Improving a Minibinder for a DUF4298 Domain-Containing Protein

The target is a DUF4298 domain-containing protein from Neobacillus, and the binder is a small designed protein of 75 residues.

Target sequence: MEQIIQFDNQLMEKILILEEECQKLSEQFKLQFQTEFQQGQSLSIDVVRLRKGKEASSDDLFEEDYESFIEIGLEHDGEYFPNGYIPLWKCKCEWLQKTGYLTCREIDDIKKTLTALLNEMVEDYGQETP

Starting binder sequence: VRPRAKVSEEEFEKALELARERYREVYGVSDEELERIVEEVRREYRARGGKFPYSNDPRVRRLIRPLFRALIRLR

This is the structural model for those sequences.
């Protein structure tokens, strides 16, 4: 992840676009892969936004302890098991200085990471071969 | 935010032992390396209050996968 110390409107817009594109990508991959899993298994892929461990919105993206990431997991018989996190943006405040951490990955690199993870999940969890 | 599955300590340790043995069989890691990976998984489990663990470290993730399979088989 790239370290950032200058917080401006260009950075804000870049993060907003990244999070939105990742949400669209997450929805596409969920539809593409959902049929690869068995009955009682439900694939979950979403952009999650947290601040201090609690749900946040993109309005908070420059606030202390904000983080956003793609969360990948599997619901099995009503219980959720996380299987992947792809960090996007994190904001921290240390010594009265805000420091940001932005993914170095382009959207195409995120696609490759998601594809690799989901293929592994299908191999590991998607089939109960008798 | 979707809450992770809660796993009792008894279930967790039983599943972890099965996953540990599977990891040793499949991967040629030293006992030292295996114990570091196992302890990282325990730390994550305890840090999350007994919820099913996860890590972005590929070596640790390779243990978490058979942990999931072992847990499902025990239930």
């Amino acid at each position: 992840m790239e370290q950032i110390i200058q917080f401006d409107n260009q950075l804000m817009e870049k993060i907003l676009i990244l999070e939105e594109e990742c949400q669209k990508l997450s929805e596409q991959f969920k539809l593409q892969f959902q049929t690869e899993f068995q009955q009682g298994q439900s694939l979950s892929i979403d952009v999650v936004r947290l601040r201090k461990g609690k749900e946040a919105s993109s309005d908070d993206l420059f606030e202390e302890d904000y983080e956003s990431f793609i969360e990948i997991g599997l619901e099995h018989d009503g219980e959720y098991f996380p299987n992947g996190y792809i960090p996007l943006w994190k904001c921290k405040c240390e010594w009265l200085q805000k420091t940001g951490y932005l993914t170095c990955r382009e959207i195409d690199d995120i696609k490759k990471t998601l594809t690799a993870l989901l293929n592994e999940m299908v191999e590991d969890y998607g089939q109960e071969t008798p | 935010v979707r809450p992770r599955a809660k796993v009792s300590e008894e279930e967790f340790e039983k599943a972890l032992e099965l996953a540990r043995e599977r990891y040793r069989e499949v991967y040629g890691v030293s006992d030292e390396e295996l114990e570091r990976i196992v302890e990282e998984v325990r730390r994550e489990y305890r840090a999350r209050g007994g919820k099913f663990p996860y890590s972005n470290d590929p070596r640790v993730r390779r243990l978490i996968r058979p942990l999931f399979r072992a847990l499902i088989r025990l239930r």

Every structure and every verdict on binding below was computed, not measured, so whether any of these designs really binds is unknown.

The starting design served as the first incumbent, and the first variant put glutamate in place of Asn56, in the loop between the binder's second and third helices. Predicted affinity was higher, and Glu56 was carried forward. The starting design had no reliable modelled placement on the target, so there were no earlier contacts to compare. In the new model, Glu56 only grazed the target's Tyr85. That slight touch does not explain the gain.

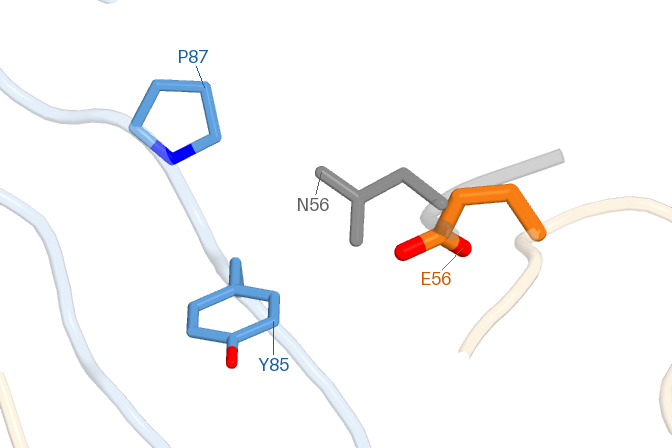
Glutamate (orange) in place of the binder's Asn56 (gray), with the target's Tyr85 and Pro87 in blue. The close-ups each come from a single predicted structure, whose polar contacts are dashed; the text goes by what most predictions agree on, which may be fewer bonds.

The next variant carried tyrosine in place of Phe52, in the same loop. This substitution was expected to hurt binding, and the incumbent kept phenylalanine. Phe52 had rested against the target's Phe81, one aromatic ring against another. Tyrosine keeps the ring and adds a polar hydroxyl, but the variant had no dependable pose, so its new contacts could not be read and the cause stayed open.

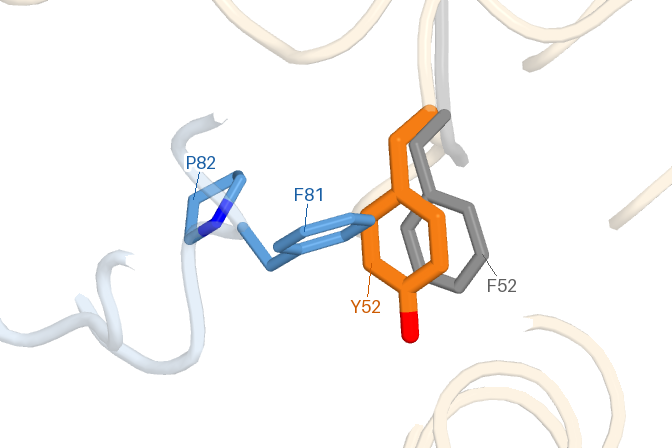
Tyrosine in place of the binder's Phe52, shown with the target's Phe81 and Pro82.

Two substitutions came together next: proline in place of Ala5, in the loop at the start of the chain, and asparagine in place of Arg65, in the third helix. The modelled interface deteriorated badly, and neither was kept. Ala5 had touched the target's Glu79 and Phe81 and shared a backbone-to-backbone hydrogen bond with the target's Tyr80. Arg65 had formed salt bridges with the target's Glu120 and Asp124. Proline restricts the backbone and asparagine carries no charge, so either may have cost something, but the pair cannot be separated.

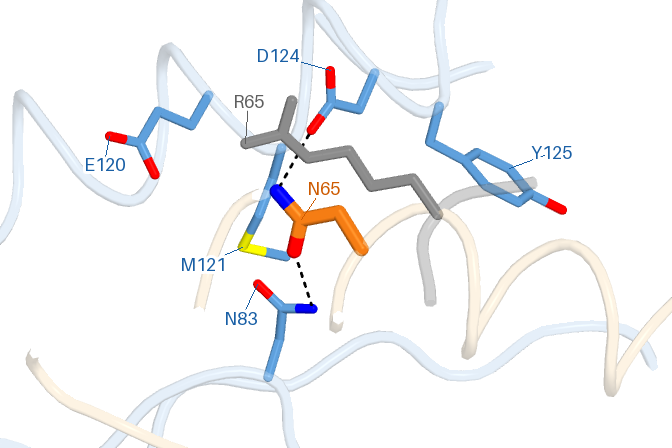
Asparagine in place of the binder's Arg65, near the target's Asn83, Glu120, Met121, Asp124 and Tyr125.

A triple variant followed, with tyrosine in place of Phe52, asparagine in place of Arg65 and leucine in place of Arg69, one helical turn further along. Predicted affinity was lower, and the incumbent stood. Besides the Phe52 and Arg65 contacts already described, Arg69 had used its side chain to hydrogen-bond to the backbone of the target's Asp124 and had paired with the target's Glu128. Two positive charges facing acidic residues were given up at once, a plausible cost, though no single substitution can be blamed.

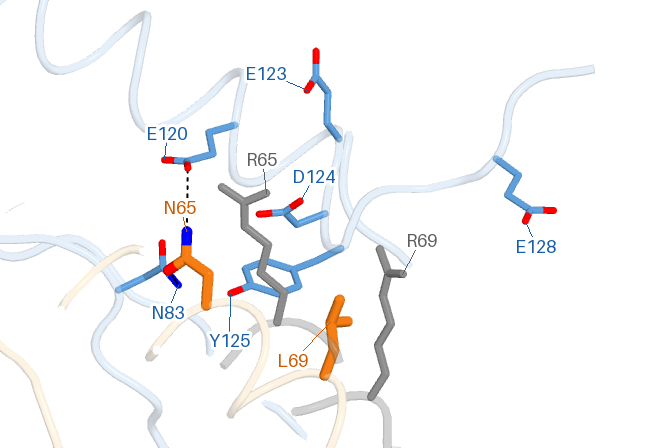
Asparagine in place of Arg65 and leucine in place of Arg69 on the binder, near the target's Asn83, Glu120, Glu123, Asp124, Tyr125 and Glu128.

Proline in place of Ala5 and asparagine in place of Arg65 then returned, joined by lysine in place of Val26 in the first helix. The combination was expected to hurt, and it was set aside. Val26 had made no lasting contact with the target, so nothing there was obviously lost. The Ala5 backbone pairing and the Arg65 salt bridges were again at stake, and without a trustworthy pose the three effects could not be told apart.

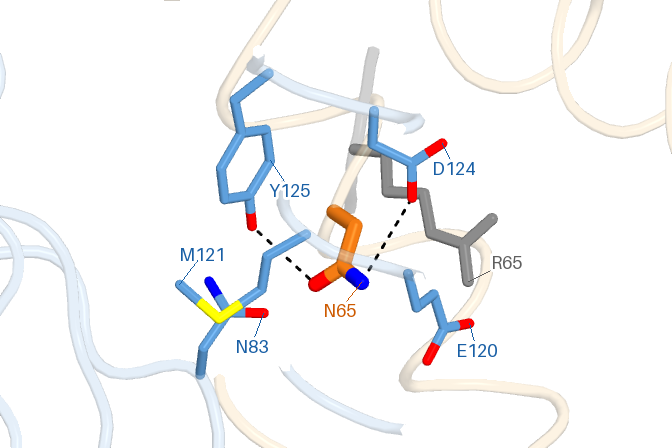
Asparagine in place of the binder's Arg65, drawn with the target's Asn83, Glu120, Met121, Asp124 and Tyr125.

Phenylalanine in place of Arg2, near the start of the chain, was paired with glutamine in place of Arg69. Predicted affinity was far lower, and both arginines stayed. Arg2 had hydrogen-bonded to the target's Ser44, formed a salt bridge with its Glu75, and lain against Glu71 and Tyr80; its backbone also hydrogen-bonded to Glu71. Neither phenylalanine nor glutamine carries a positive charge, so lost pairing with the target's acids is a reasonable suspicion, shared between the two sites.

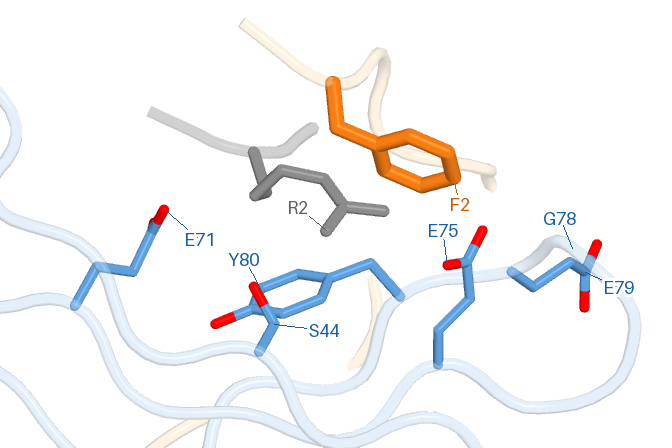
Phenylalanine in place of the binder's Arg2, laid onto the earlier design's pose, with the target's Ser44, Glu71, Glu75, Gly78, Glu79 and Tyr80.

A single substitution came next: glutamate in place of Arg75, the last residue of the binder. The modelled interface deteriorated sharply, and Arg75 was retained. It had formed a salt bridge with the target's Glu79. Glutamate reverses the charge, so attraction would likely have become repulsion between two acids. With nothing else altered, the predicted loss belongs to this substitution.

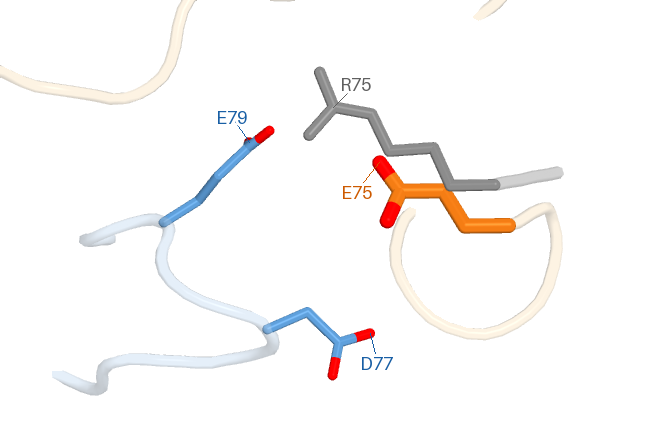
Glutamate in place of the binder's Arg75, near the target's Asp77 and Glu79.

Leucine in place of Arg2 was then combined with lysine in place of Arg4, also in the opening loop. This was expected to hurt greatly, and the incumbent was unchanged. Leucine cannot supply the charge that Arg2 had offered to the target's Glu75. Arg4 had rested against the target's Pro82, and lysine keeps its positive charge, so the Arg2 change looks the likelier burden, although the variant does not prove it.

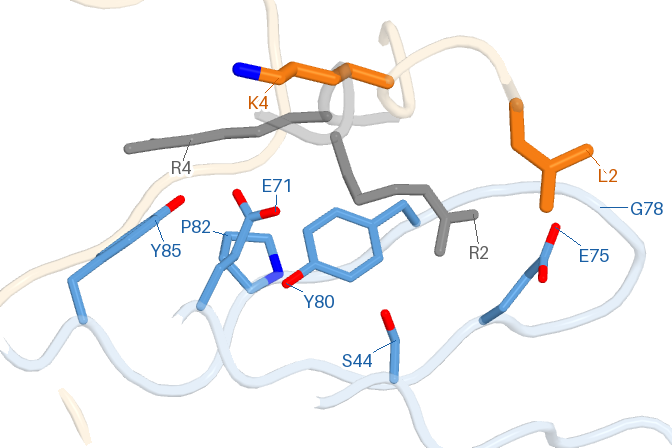
Leucine in place of Arg2 and lysine in place of Arg4 on the binder, laid onto the earlier design's pose, with the target's Ser44, Glu71, Glu75, Gly78, Tyr80, Pro82 and Tyr85.

Another triple variant had isoleucine in place of Ala5, valine in place of Lys6 and lysine in place of Arg61, the last in the third helix. Predicted affinity was much lower, and none was adopted. Ala5 sat close to the target's Glu79 and Phe81, Lys6 only brushed Glu79, and Arg61 formed a salt bridge with Glu120. Isoleucine is bulkier than alanine and may have crowded its site, but the three changes share the result.

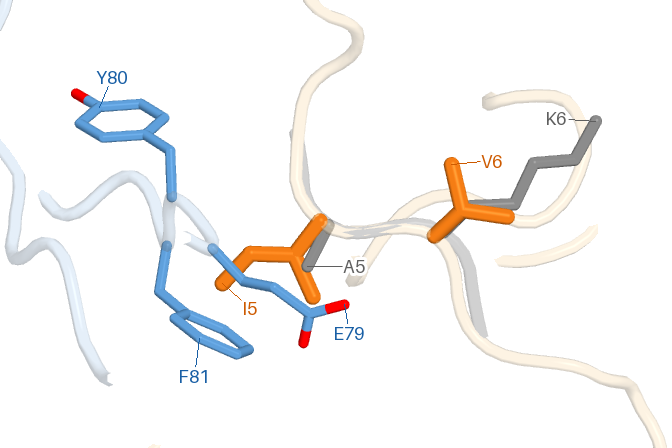
Isoleucine in place of Ala5 and valine in place of Lys6 on the binder, laid onto the earlier design's pose, near the target's Glu79, Tyr80 and Phe81.

Lysine in place of Val26 was next tried with tyrosine in place of Phe52. The modelled interface improved, and both substitutions joined the incumbent. Tyr52 still lay against the target's Phe81, while Lys26 lightly touched the target's Asp124. Elsewhere, the binder's Arg73 gained a salt bridge with Glu128. Since tyrosine alone had been predicted to hurt in this same background, Lys26 made the difference alongside it, perhaps by bringing positive charge toward an acidic patch.

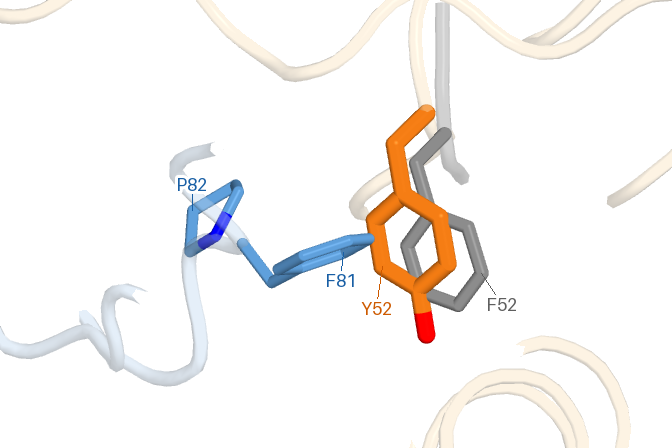
Tyrosine in place of the binder's Phe52, beside the target's Phe81 and Pro82.

Three neighbors in the third helix changed together: asparagine in place of Arg65, alanine in place of Pro66 and leucine in place of Arg69. Predicted affinity was far higher, and all three were carried forward. Asn65 gave up the salt bridges to Glu120 and Asp124 but hydrogen-bonded to the target's Asn83, Asp124 and Tyr125. Leu69 exchanged its polar links for contact with Tyr125. Residue 66 touched nothing on the target before or after. The binder's Arg62 also gained a salt bridge with Glu123, and its Arg61 met Leu117. Polar and greasy contacts seem to have repaid the lost charges, though the share of each substitution is unknown. The earlier failure of Asn65 with Leu69 lacked both Ala66 and Lys26, so context evidently mattered.

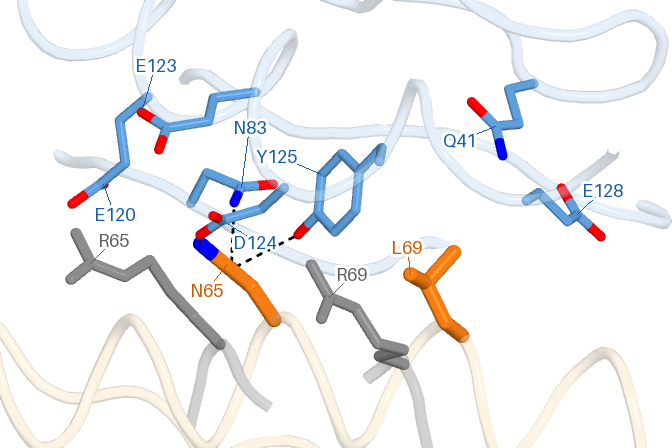
Asparagine in place of Arg65 and leucine in place of Arg69 on the binder, near the target's Gln41, Asn83, Glu120, Glu123, Asp124, Tyr125 and Glu128.

Phenylalanine in place of Leu67, also in the third helix, was tested alone. It was expected to hurt severely, and Leu67 stayed. This leucine had no lasting contact with the target, so the interface does not explain the result. The larger ring may have disturbed the binder's own packing.

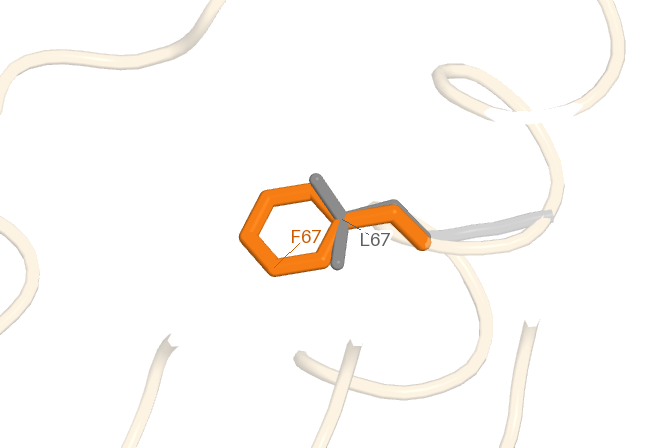
Phenylalanine in place of the binder's Leu67, laid onto the earlier design's pose, with no target residue close enough to be drawn.

Proline in place of Ala5 reappeared with arginine in place of Glu44, in the second helix. Predicted affinity fell far below the incumbent's, which was left as it was. Glu44 had not touched the target, whereas Ala5 still held its backbone pairing with Tyr80. Proline's restricted backbone could have disturbed that pairing, but the arginine was not tested separately.

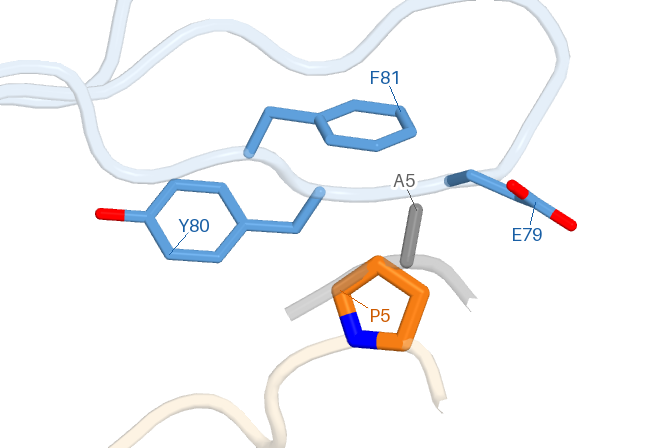
Proline in place of the binder's Ala5, near the target's Glu79, Tyr80 and Phe81.

The following variant kept that proline in place of Ala5 and added arginine in place of Glu9, in the first helix, and glutamate in place of Arg46, in the second. The modelled interface was again much poorer, and nothing was adopted. Neither Glu9 nor Arg46 had contacted the target. The proline remains a plausible culprit for the same reason as before, with the two charge reversals as possible contributors.

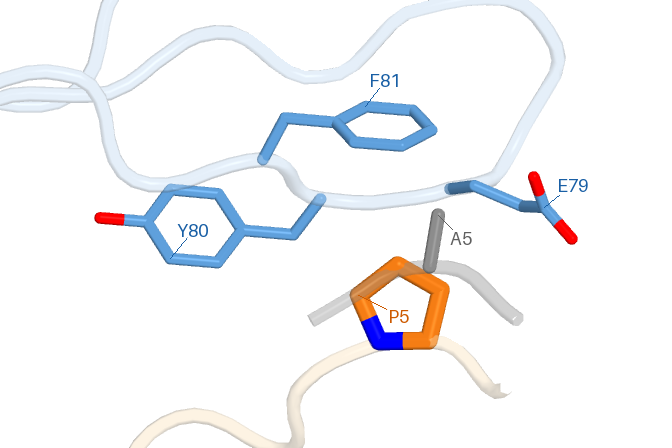
Proline in place of the binder's Ala5, shown with the target's Glu79, Tyr80 and Phe81.

Phenylalanine in place of Arg4, glutamine in place of Asn65 and valine in place of Ile72 were then combined. Predicted affinity was far lower, and the incumbent held. Phe4 still met Pro82 and also reached Tyr85, and Val72 kept Ile72's contact with the target's His76. Gln65, however, hydrogen-bonded to Glu120 instead of Asn83, Asp124 and Tyr125. The longer side chain may suit this spot less well, but it was not isolated.

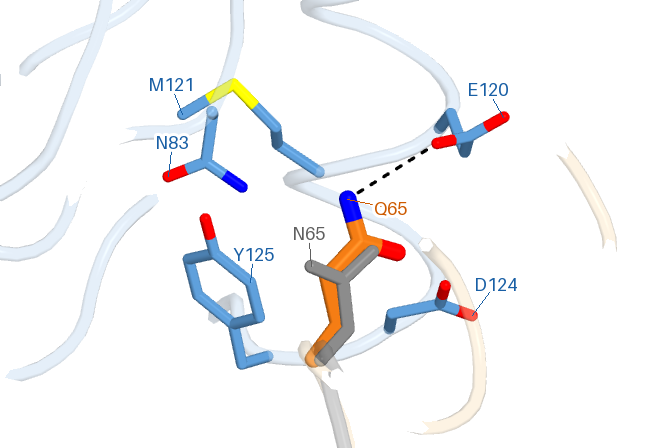
Glutamine in place of the binder's Asn65, near the target's Asn83, Glu120, Met121, Asp124 and Tyr125.

Glycine in place of Arg4 was paired with glutamate in place of Ala5. This was expected to hurt badly, and both original residues stayed. Glycine has no side chain to lay against Pro82, and glutamate would place negative charge near the target's Glu79. Either effect could have contributed.

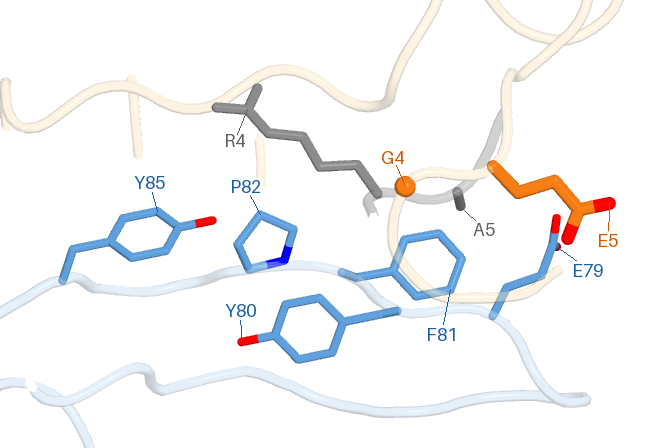
Glycine in place of Arg4 and glutamate in place of Ala5 on the binder, laid onto the earlier design's pose, with the target's Glu79, Tyr80, Phe81, Pro82 and Tyr85.

Next came phenylalanine in place of Arg4, proline in place of Glu56 and lysine in place of Arg62, in the third helix. The modelled interface deteriorated greatly, and the incumbent was kept. Arg62 had bridged to the target's Glu120, Glu123 and Asp124; Lys62 kept only Glu120. Phe4 touched Tyr80 and Pro82, but Val1 lost Phe69 and Arg2 lost its contacts with Glu71. Lysine is positively charged too, so charge alone did not preserve arginine's wider reach, though the blame is shared.

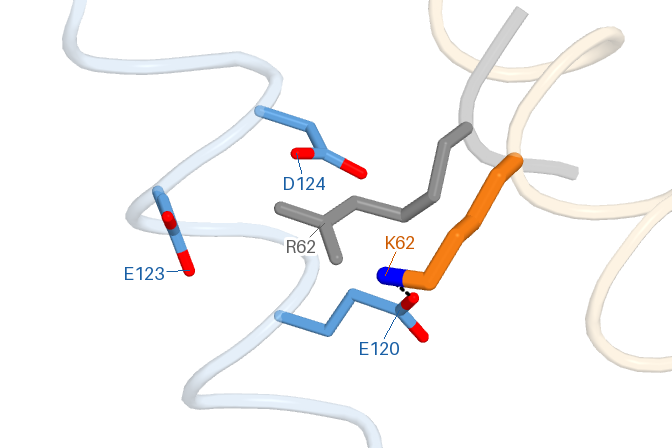
Lysine in place of the binder's Arg62, near the target's Glu120, Glu123 and Asp124.

Glutamate in place of Arg46 was finally examined alone. Predicted affinity was far lower, and Arg46 was retained. Neither residue touched the target, yet Val1 lost its contact with Phe69 and Arg2 its contacts with Glu71. How a change in the second helix reached them is not apparent from the contacts; reversed charge near an acidic target is one possibility.

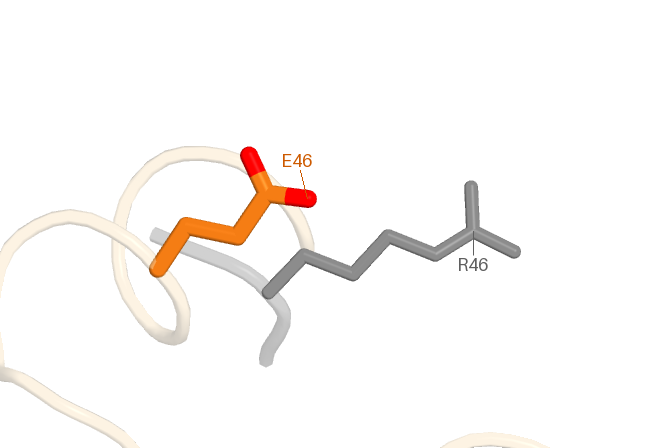
Glutamate in place of the binder's Arg46, with no target residue close enough to be drawn.

The best design overall was therefore the variant with Asn65, Ala66 and Leu69, which also carried Glu56, Lys26 and Tyr52. Its predicted affinity was far higher than the starting design's.

Final binder sequence: VRPRAKVSEEEFEKALELARERYREKYGVSDEELERIVEEVRREYRARGGKYPYSEDPRVRRLINALFLALIRLR

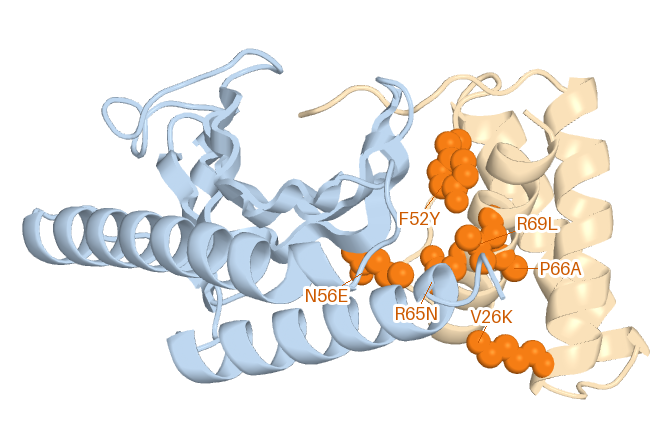
The whole final complex, with the target in pale blue, the binder in pale orange and the side chains that differ from the start as orange spheres.

The predictions favor a binder that answers this target's acidic surface with well-placed positive charge. In the final model, Arg2 pairs with the target's Glu75, Arg75 with Glu79, Arg61 with Glu120, Arg62 with Glu120, Glu123 and Asp124, and Lys26 with Asp124. The evidence is clearest at position 75, where reversing the charge alone was predicted to be very harmful. Uncharged residues at position 2 failed twice, but always with another change. At 61 and 62, lysine did not prove an adequate stand-in for arginine, again only in combinations.

Not every site facing an acid needs a charge. Position 65 favors asparagine, a compact polar residue, and position 69 favors leucine against Tyr125, at least alongside Ala66 and Lys26. Glutamine at 65 is a doubtful replacement.

Around the target's Phe81 and Pro82, the model favors aromatic and greasy contact: Tyr52, Tyr54, Phe68 and Leu71 all contribute, and tyrosine at 52 looked favorable only with Lys26 present. Val1 adds contact with Leu50 and Phe69. Position 5 appears to want a small residue that leaves the backbone pairing with Tyr80 intact; proline, isoleucine and glutamate all accompanied losses, though none was tried alone. Arg4 is best left in place for now, as every combination that replaced it fared much worse.

Finally, residues away from the interface deserve caution. Phenylalanine at 67 and glutamate at 46 were each predicted to be very harmful alone, without touching the target in any way that explains it.